Interviewer: The target is a DUF2808 domain-containing protein from Cyanobacteriota: MRISSLLAFTLSASSILGVTAHSIQAIQAPDGTVSFEKPPRLLAANTTYKAVNAWGAKYYFTLTLPENAGKPLKQVTIRQVEGGKDIDFQDEVLAFEGVPRNKEKELAVEAVTQDEEAETVSIILESPVSPGKTFTLGLQPGRNPKTPGVYLFRVTAFPAGENPYSLDLGVGRLHFYRNGISLLY

The starting design is a 94-residue minibinder: SPLEGYSEEKITEVMYELLEILKSGDEDNDFKFFNFLDILMDESPELALKFIRLTREYGFSMDEIVERMRKYNIPEEFINRFKKFWREVEEEEQ

Backbone model:
């Protein structure tokens, strides 16, 4: 016996041997991957200005983490997957609990990383968002794109933890228009 | 054209609305003014000059509006273009 000490750490039972030690490692609890038990949801994507070339817009992405999510939310990635490539996001990202029309507690941002080639903004929150919360991230384009049309942003969420399993929440849709002075204010 | 389909009367009505909210000094209201002015400067210099005349009649100075633009990180290219329109109105009024 012996592998004798193996027995102290193997699943179940018995033995005389090492049978299960090897296979137990293969079939035991997850390999340290951290996943949401219930998914976050992308509730809305909005812009404060819909006109092409407008200054000072904020692109708000509102997420909700259900009470039974099982894990807090640590990171969000927003990737442009459709539309013109003329949006140059500022480094500062707004983050707050609640929705744009009713902003609650401000959320501290630990890091923002932009990958221009992948058209991705990654936002790491200083404190993970707790289950049961709704929160909003605000990207700041400086200036809206010059090309009118539909812009799609894929939103991905990561739980807090060491080996987070990311979850694709679908796409947020923004639409920019060339026409109409009412779209400017 | 962003102005297509709008009468000058409607455009002028928007000018007065924007000037009223410009009084608050709120960032979002100021961007509404800047964004409308930007379109007028591109699409109708005559209407842009009219907007600047009304802005002066409301008692705003060029310097206070430029100060707000810089506070909001508006590019100097836009600010300089705004100043050119403002100075042209000043020359008209002597």
């Amino acid at each position: 016996m012996r592998i004798s000490s193996l027995l102290a750490f193997t699943l179940s039972a018995s033995s005389i041997l090492g049978v299960t030690a090897h296979s137990i490692q293969a079939i035991q609890a997850p390999d340290g991957t951290v996943s949401f038990e219930k998914p976050p949801r992308l509730l809305a994507a909005n812009t404060t200005y819909k006109a092409v070339n407008a200054w000072g817009a904020k692109y708000y992405f509102t997420l909700t983490l259900p009470e039974n999510a099982g894990k807090p939310l640590k990171q969000v990635t927003i990737r442009q997957v459709e539309g013109g490539k003329d949006i140059d996001f500022q480094d500062e990202v707004l983050a707050f609990e609640g929705v744009p029309r009713n902003k609650e507690k401000e959320l501290a941002v630990e890091a923002v990383t932009q990958d221009e080639e992948a058209e991705t903004v990654s936002i790491i929150l200083e404190s993970p968002v707790s289950p049961g919360k709704t929160f909003t991230l605000g990207l700041q384009p400086g200036r809206n794109p010059k090309t009118p049309g539909v812009y799609l942003f894929r939103v991905t969420a990561f739980p807090a933890g060491e080996n987070p399993y990311s979850l694709d929440l679908g796409v947020g849709r923004l639409h920019f228009y060339r026409n109409g002075i009412s779209l400017l204010y | 054209s962003p102005l297509e389909g709008y009468s000058e009367e409607k455009i002028t009505e928007v000018m007065y609305e924007l000037l009223e909210i410009l009084k608050s000094g709120d960032e979002d209201n100021d961007f509404k003014f800047f964004n409308f002015l930007d379109i007028l400067m591109d699409e109708s210099p005559e209407l842009a000059l009219k907007f600047i005349r009304l802005t002066r009649e409301y008692g705003f100075s060029m310097d206070e509006i430029v100060e707000r633009m810089r506070k909001y990180n508006i590019p100097e290219e836009f600010i300089n273009r705004f100043k050119k329109f403002w100075r042209e109105v000043e020359e008209e009024e002597q």

How does it sit?

Designer: Mostly on helix 2. Binder F31, N35 and D38, with loop residues I74 and P75, gather around target W55, while D28 and K32 hydrogen-bond to target Y49. Binder Y6, F36, I39 and V14 meet target I181, L184 and Y185. Every structure and binding effect here is predicted by computer, not measured.

Interviewer: Take that as the parent sequence. How does N80→D with F85→Y stack up?

Designer: Roughly level in predicted binding, so the parent stays. Both positions lie in helix 5, and neither steadily touches the target before or after.

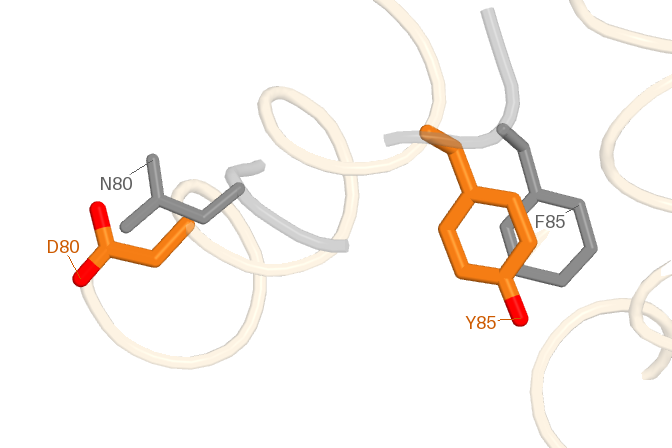
N80→D and F85→Y, with old side chains gray and new ones orange; target residues, blue in close-ups, are too distant to appear. The close-ups each come from a single predicted structure, whose polar contacts are dashed; the text counts only contacts that most of the models share.

Interviewer: K10→W, L18→T and N35→F would impair recognition. True?

Designer: True, severely, with no reliable pose predicted. K10 and L18, in helix 1, have no steady contacts, but N35 packs against target A54 and W55 and hydrogen-bonds to the W55 backbone. Phenylalanine's ring cannot supply that bond.

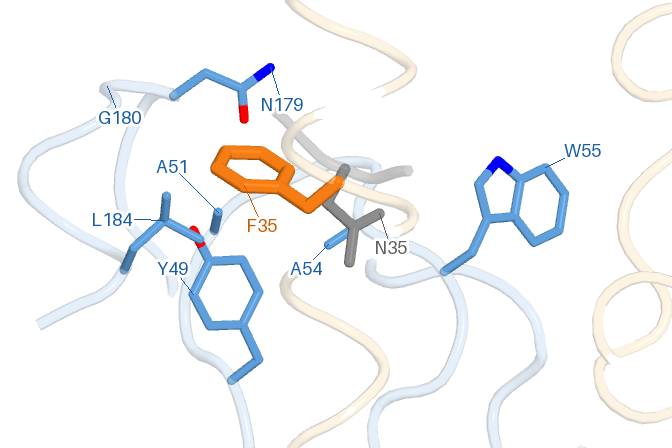
N35→F near target A54, W55 and L184.

Interviewer: Say we introduce K10→E and V14→I. Gain, loss or no change?

Designer: No real predicted change, so neither is kept. Position 10 stays off the interface, and position 14 trades packing against target Y185 for a glancing touch on I181.

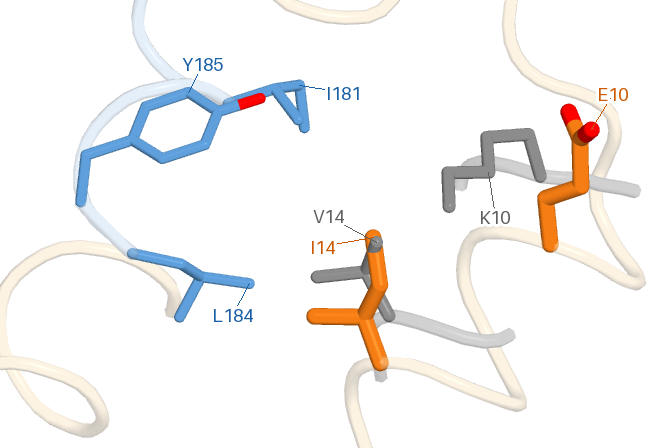
V14→I and K10→E near target I181, L184 and Y185.

Interviewer: How does L18→V with I74→Y compare?

Designer: Far behind, with no convincing pose predicted. I74 normally rests against target W55, where tyrosine may be too bulky. Valine could also weaken helix 1, since it favors helices less than leucine does.

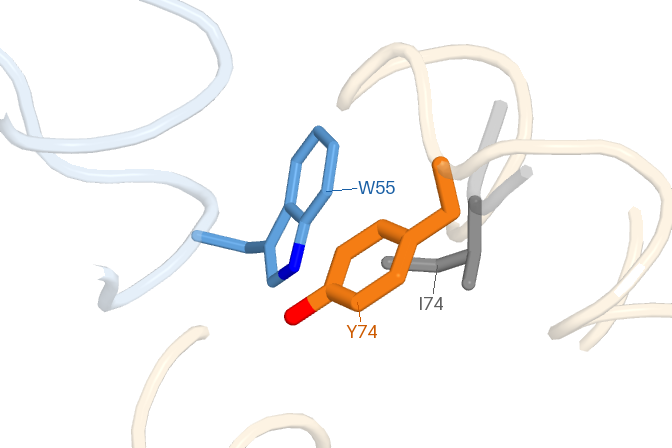
I74→Y beside target W55.

Interviewer: Would L3→V with N35→V impair recognition?

Designer: Yes, the predicted loss is large, and the pose becomes uncertain. L3 only grazes target I181, so I suspect position 35, where valine cannot hydrogen-bond to the target's W55 backbone.

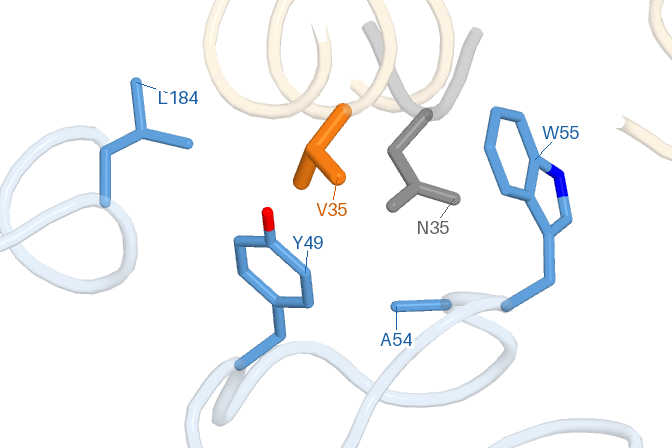
N35→V near target Y49, A54 and W55.

Interviewer: Suppose we make E27→G, K32→E and D38→N. Gain or loss?

Designer: A predicted loss. Among these helix 2 positions, 27 loses a faint touch on target K58, and 32 still packs against target Y49 but loses its hydrogen bond. N38 lacks aspartate's salt bridge to target R143 and its bond to W55. Binder D28 also releases Y49, so the polar anchoring appears weakened.

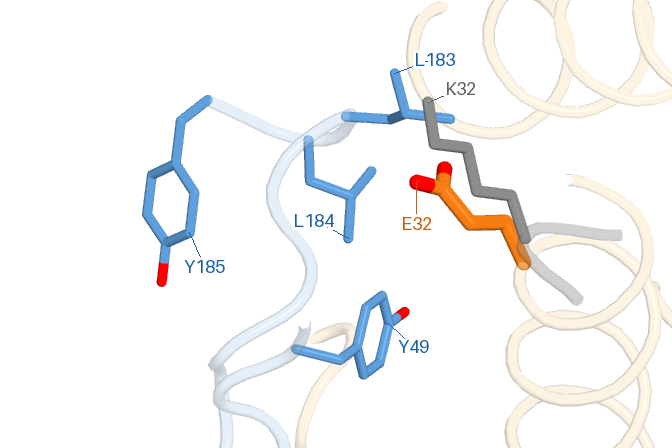
K32→E near target Y49 and L184.

Interviewer: Where does E27→S with N35→D stand?

Designer: Behind the parent in the prediction, without a dependable pose. E27 only brushes target K58. Aspartate matches asparagine's size, but adds charge and lacks the amide's hydrogen-bond donor, which may matter beside the target's backbone.

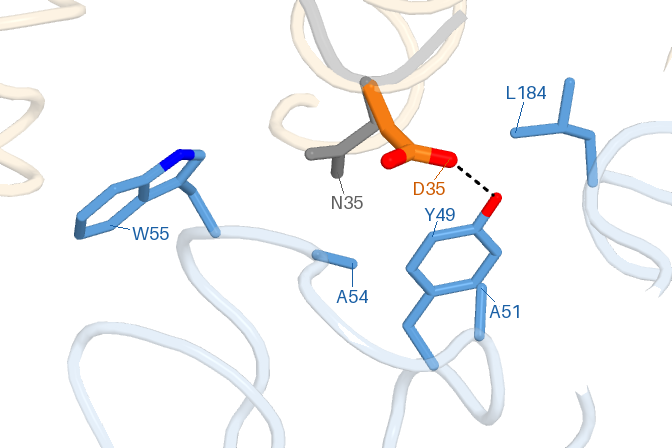
N35→D near target A54 and W55.

Interviewer: P2→L with N35→F would hurt recognition. True?

Designer: True, it is predicted to suffer, and no pose is trustworthy. P2 lightly skirts target R178 through I181. Both variants carrying F35 fall behind, suggesting that the ring is a poor substitute for the amide.

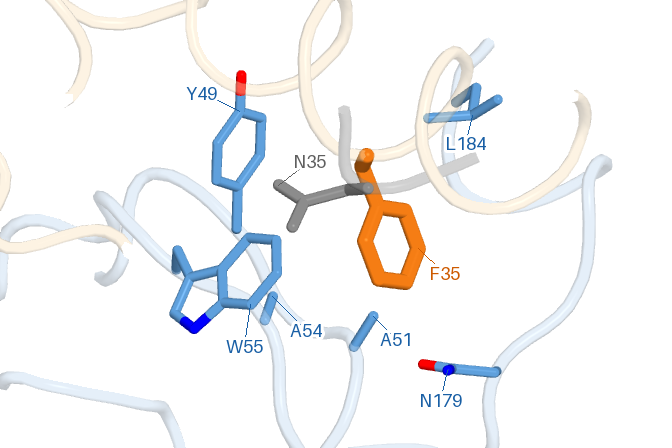
N35→F near target Y49, W55 and L184.

Interviewer: Say we combine L18→M and N80→D. What happens?

Designer: A predicted gain, making this the parent sequence. Flexible methionine reaches target Y185, which leucine does not steadily touch. Binder Y6 gains a hydrogen bond to the target's S182 backbone, and V14 packs against target I181. D80 stays off the interface, so M18 is the likelier contributor.

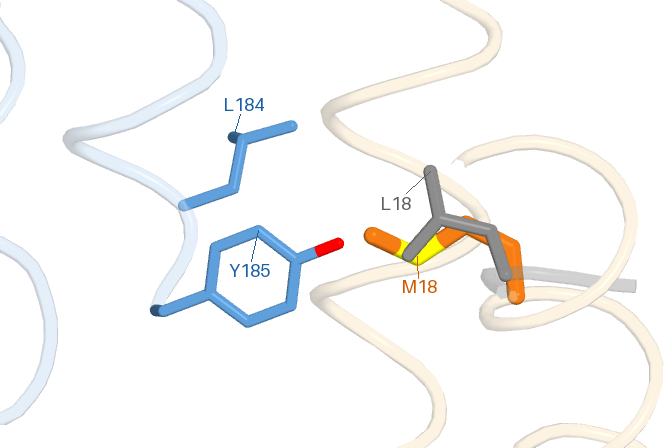
L18→M beside target L184 and Y185.

Interviewer: How do D28→S, F31→R and P75→E stack up together?

Designer: Far behind, with no credible pose predicted. In the parent, D28 bonds to target Y49 and K58, F31 lies against Y49, W55 and G56, and P75 against W55. The mutations remove a salt bridge and put charges against aromatic rings, and either could be costly.

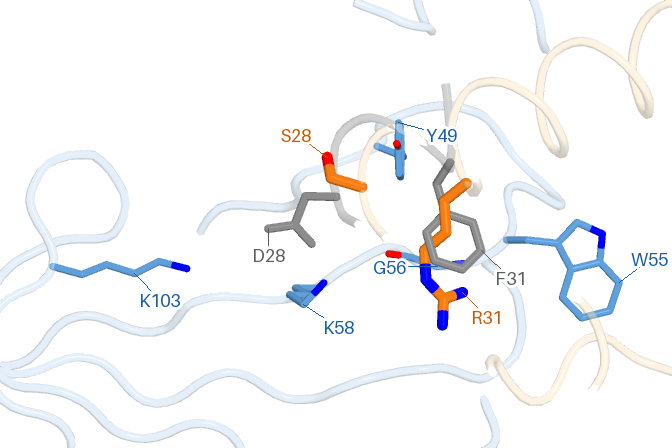
F31→R and D28→S near target Y49, W55, G56 and K58.

Interviewer: Would V14→I with G25→D impair recognition?

Designer: No, predicted recognition holds steady, and the parent stays. Isoleucine meets target I181 as valine does, and loop position 25 makes no steady contact. Binder E27 gains a salt bridge to target K58, while Y6 loses its bond to S182.

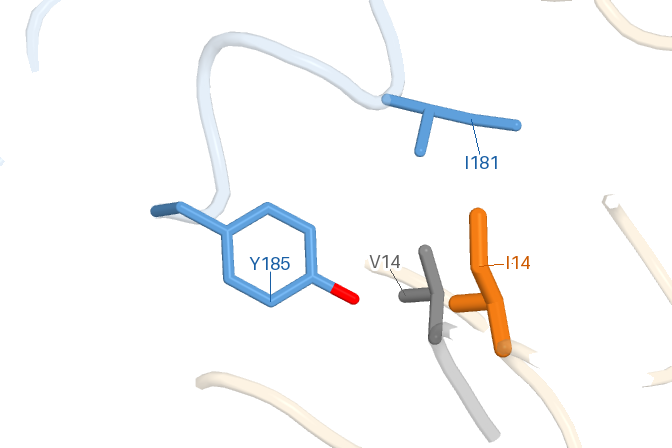
V14→I beside target I181 and Y185.

Interviewer: Say we introduce L3→G, P75→L and F78→Y. Gain or loss?

Designer: A large predicted loss. Glycine gives up leucine's packing against target I181, and binder P2 leaves target N179. Yet L75 still meets target W55, and Y78 adds packing there and a hydrogen bond to R143. Contacts alone don't explain so large a drop; losing proline's rigidity may contribute.

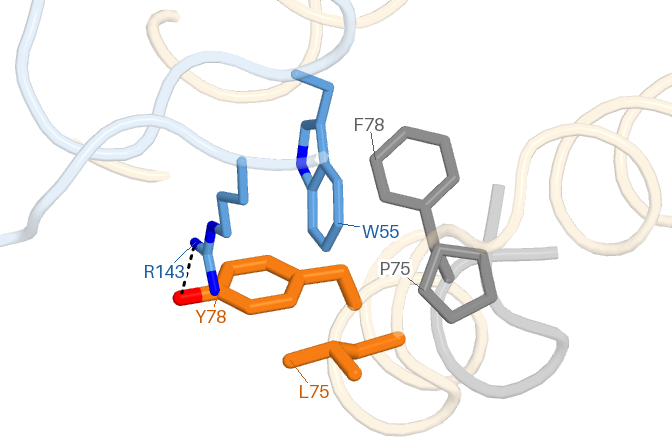
F78→Y and P75→L near target W55 and R143.

Interviewer: How does Y6→I with F31→Y compare?

Designer: It is predicted to trail the parent. I6 still meets target I181 but loses tyrosine's bond to the S182 backbone. Y31 keeps the same target neighbors, Y49, W55 and G56, with no new bond for its hydroxyl. Either mutation could be responsible.

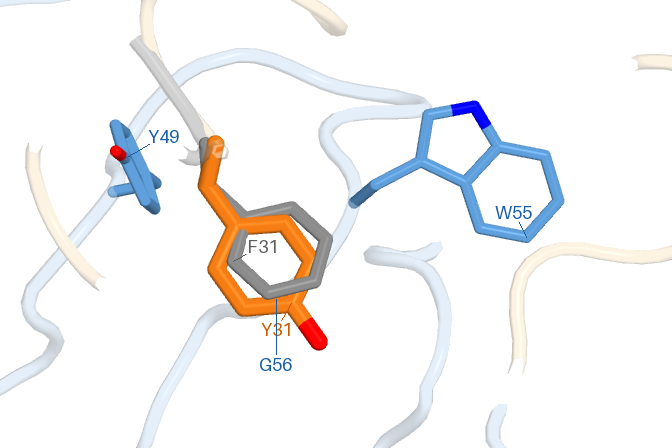
F31→Y against target Y49, W55 and G56.

Interviewer: F31→H with N35→M would impair recognition. True?

Designer: True, as modelled. Histidine touches target T48, Y49 and G56 but leaves W55. Methionine packs against Y49, A54 and W55 without the backbone hydrogen bond. Binder Y6 and E17 lose hydrogen bonds too, and new contacts elsewhere apparently don't compensate.

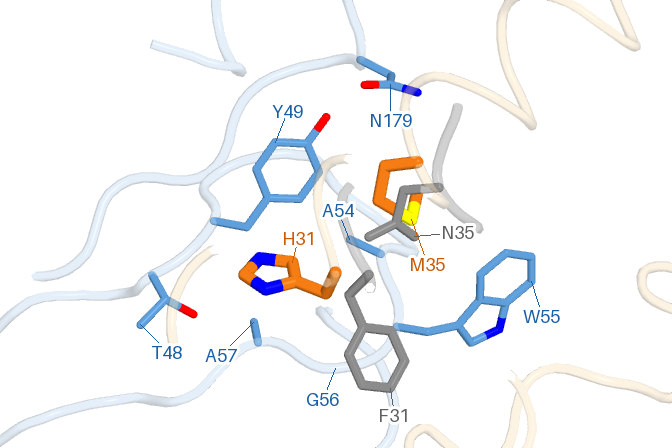
N35→M and F31→H near target Y49, A54, W55 and G56.

Interviewer: Suppose we make V14→I and I21→P in helix 1. Gain or loss?

Designer: A predicted gain, and both join the parent sequence. I14 stays on target I181, and position 21 has no steady contact either way. Binder M18 reaches target L184, and E27 replaces D28 as the partner of target K58, though hydrogen bonds to Y49 and S182 go. Since earlier V14→I variants come out level, proline may be reshaping the helix, but the contacts leave this unsettled.

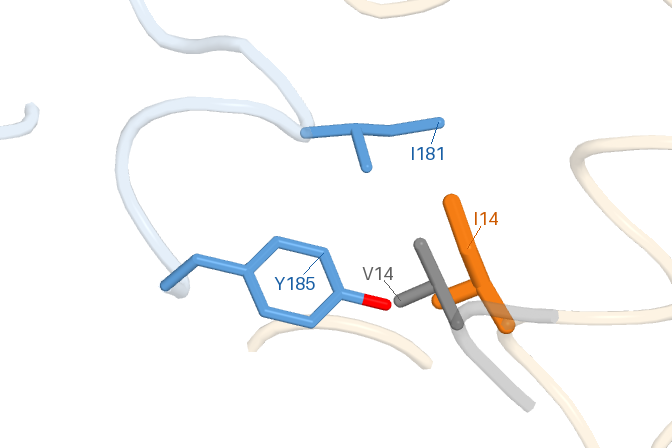
V14→I near target I181 and Y185.

Interviewer: Where does F78→Q with K84→E, both in helix 5, stand?

Designer: Ahead in predicted binding, so it becomes the parent. Glutamine packs against target W55, which phenylalanine only grazes, while position 84 stays clear of the target. Binder I39 adds target G180, and E17 loses its bond to target Y185. The slimmer Q78 may fit better, though its effect isn't isolated.

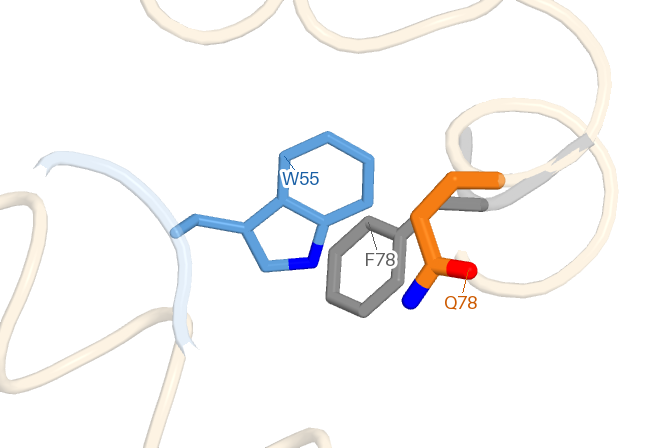
F78→Q beside target W55, with the old binder laid onto the new pose.

Interviewer: Would E17→D, N29→I and I39→L impair recognition?

Designer: No, predicted recognition improves, and all three are kept. The shorter D17 packs against and hydrogen-bonds to target Y185, which glutamate scarcely reaches. L39 keeps isoleucine's target partners, N179, G180, I181 and L184, and position 29 makes no steady contact. Binder I11, M18 and N35 also gain packing, suggesting a snugger fit along this stretch.

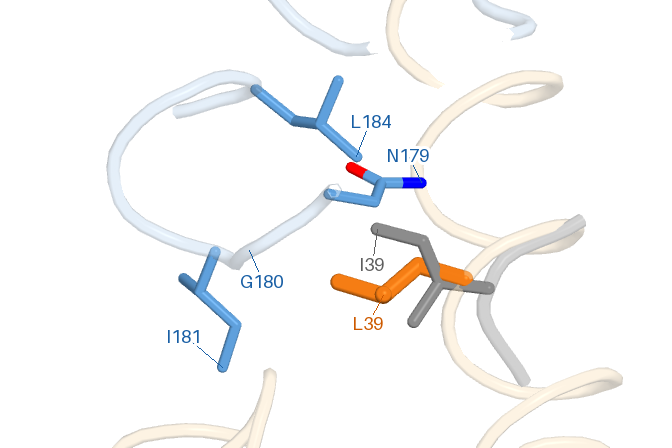
I39→L among target N179, G180, I181 and L184.

Interviewer: Say we introduce P2→Y, N35→I and P75→W. Gain or loss?

Designer: A large predicted loss, with no reliable pose. In the parent, P2 forms a backbone-to-backbone hydrogen bond with target I181, while N35 and P75 meet target W55. Isoleucine cannot make asparagine's bond, and the big rings may crowd their sites.

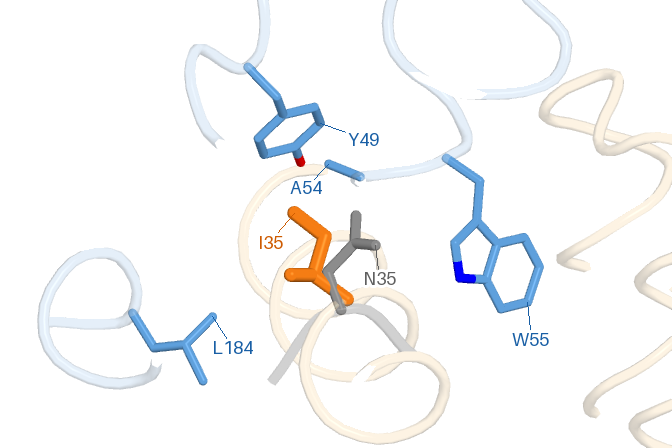
N35→I near target A54, W55 and L184.

Interviewer: Which design comes out best overall?

Designer: The one carrying V14→I, E17→D, L18→M, I21→P, N29→I, I39→L, F78→Q, N80→D and K84→E. Its modelled interface is confident, and its predicted binding far exceeds the starting design's: SPLEGYSEEKITEIMYDMLEPLKSGDEDIDFKFFNFLDLLMDESPELALKFIRLTREYGFSMDEIVERMRKYNIPEEQIDRFKEFWREVEEEEQ

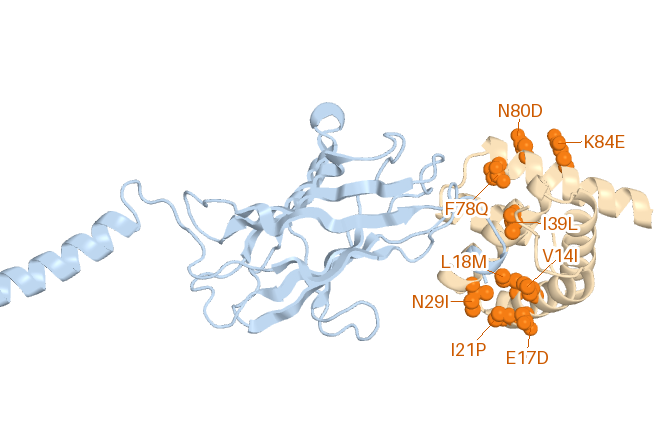
The final complex, with the target pale blue, the binder pale orange and mutated side chains as orange spheres.

Interviewer: What does this target want from a binder?

Designer: The predictions favor enclosing target W55 with nonpolar F31, I74 and P75, plus hydrogen bonds from N35 and D38. Every variant replacing N35 falls behind, although each carries other mutations too. Nearby, acidic E27 and D28 pair with target K58, and the K32 backbone bonds to target Y49.

Along target N179 through Y185, they favor hydrophobic packing: binder L3, Y6, I11, F36 and L39 around I181, and I14 and M18 against Y185, where the short, acidic D17 adds a hydrogen bond. They argue against replacing the amide at 35, neutralizing D38, or putting charge or extra bulk at 31, 74 and 75, though these warnings all come from combined mutations.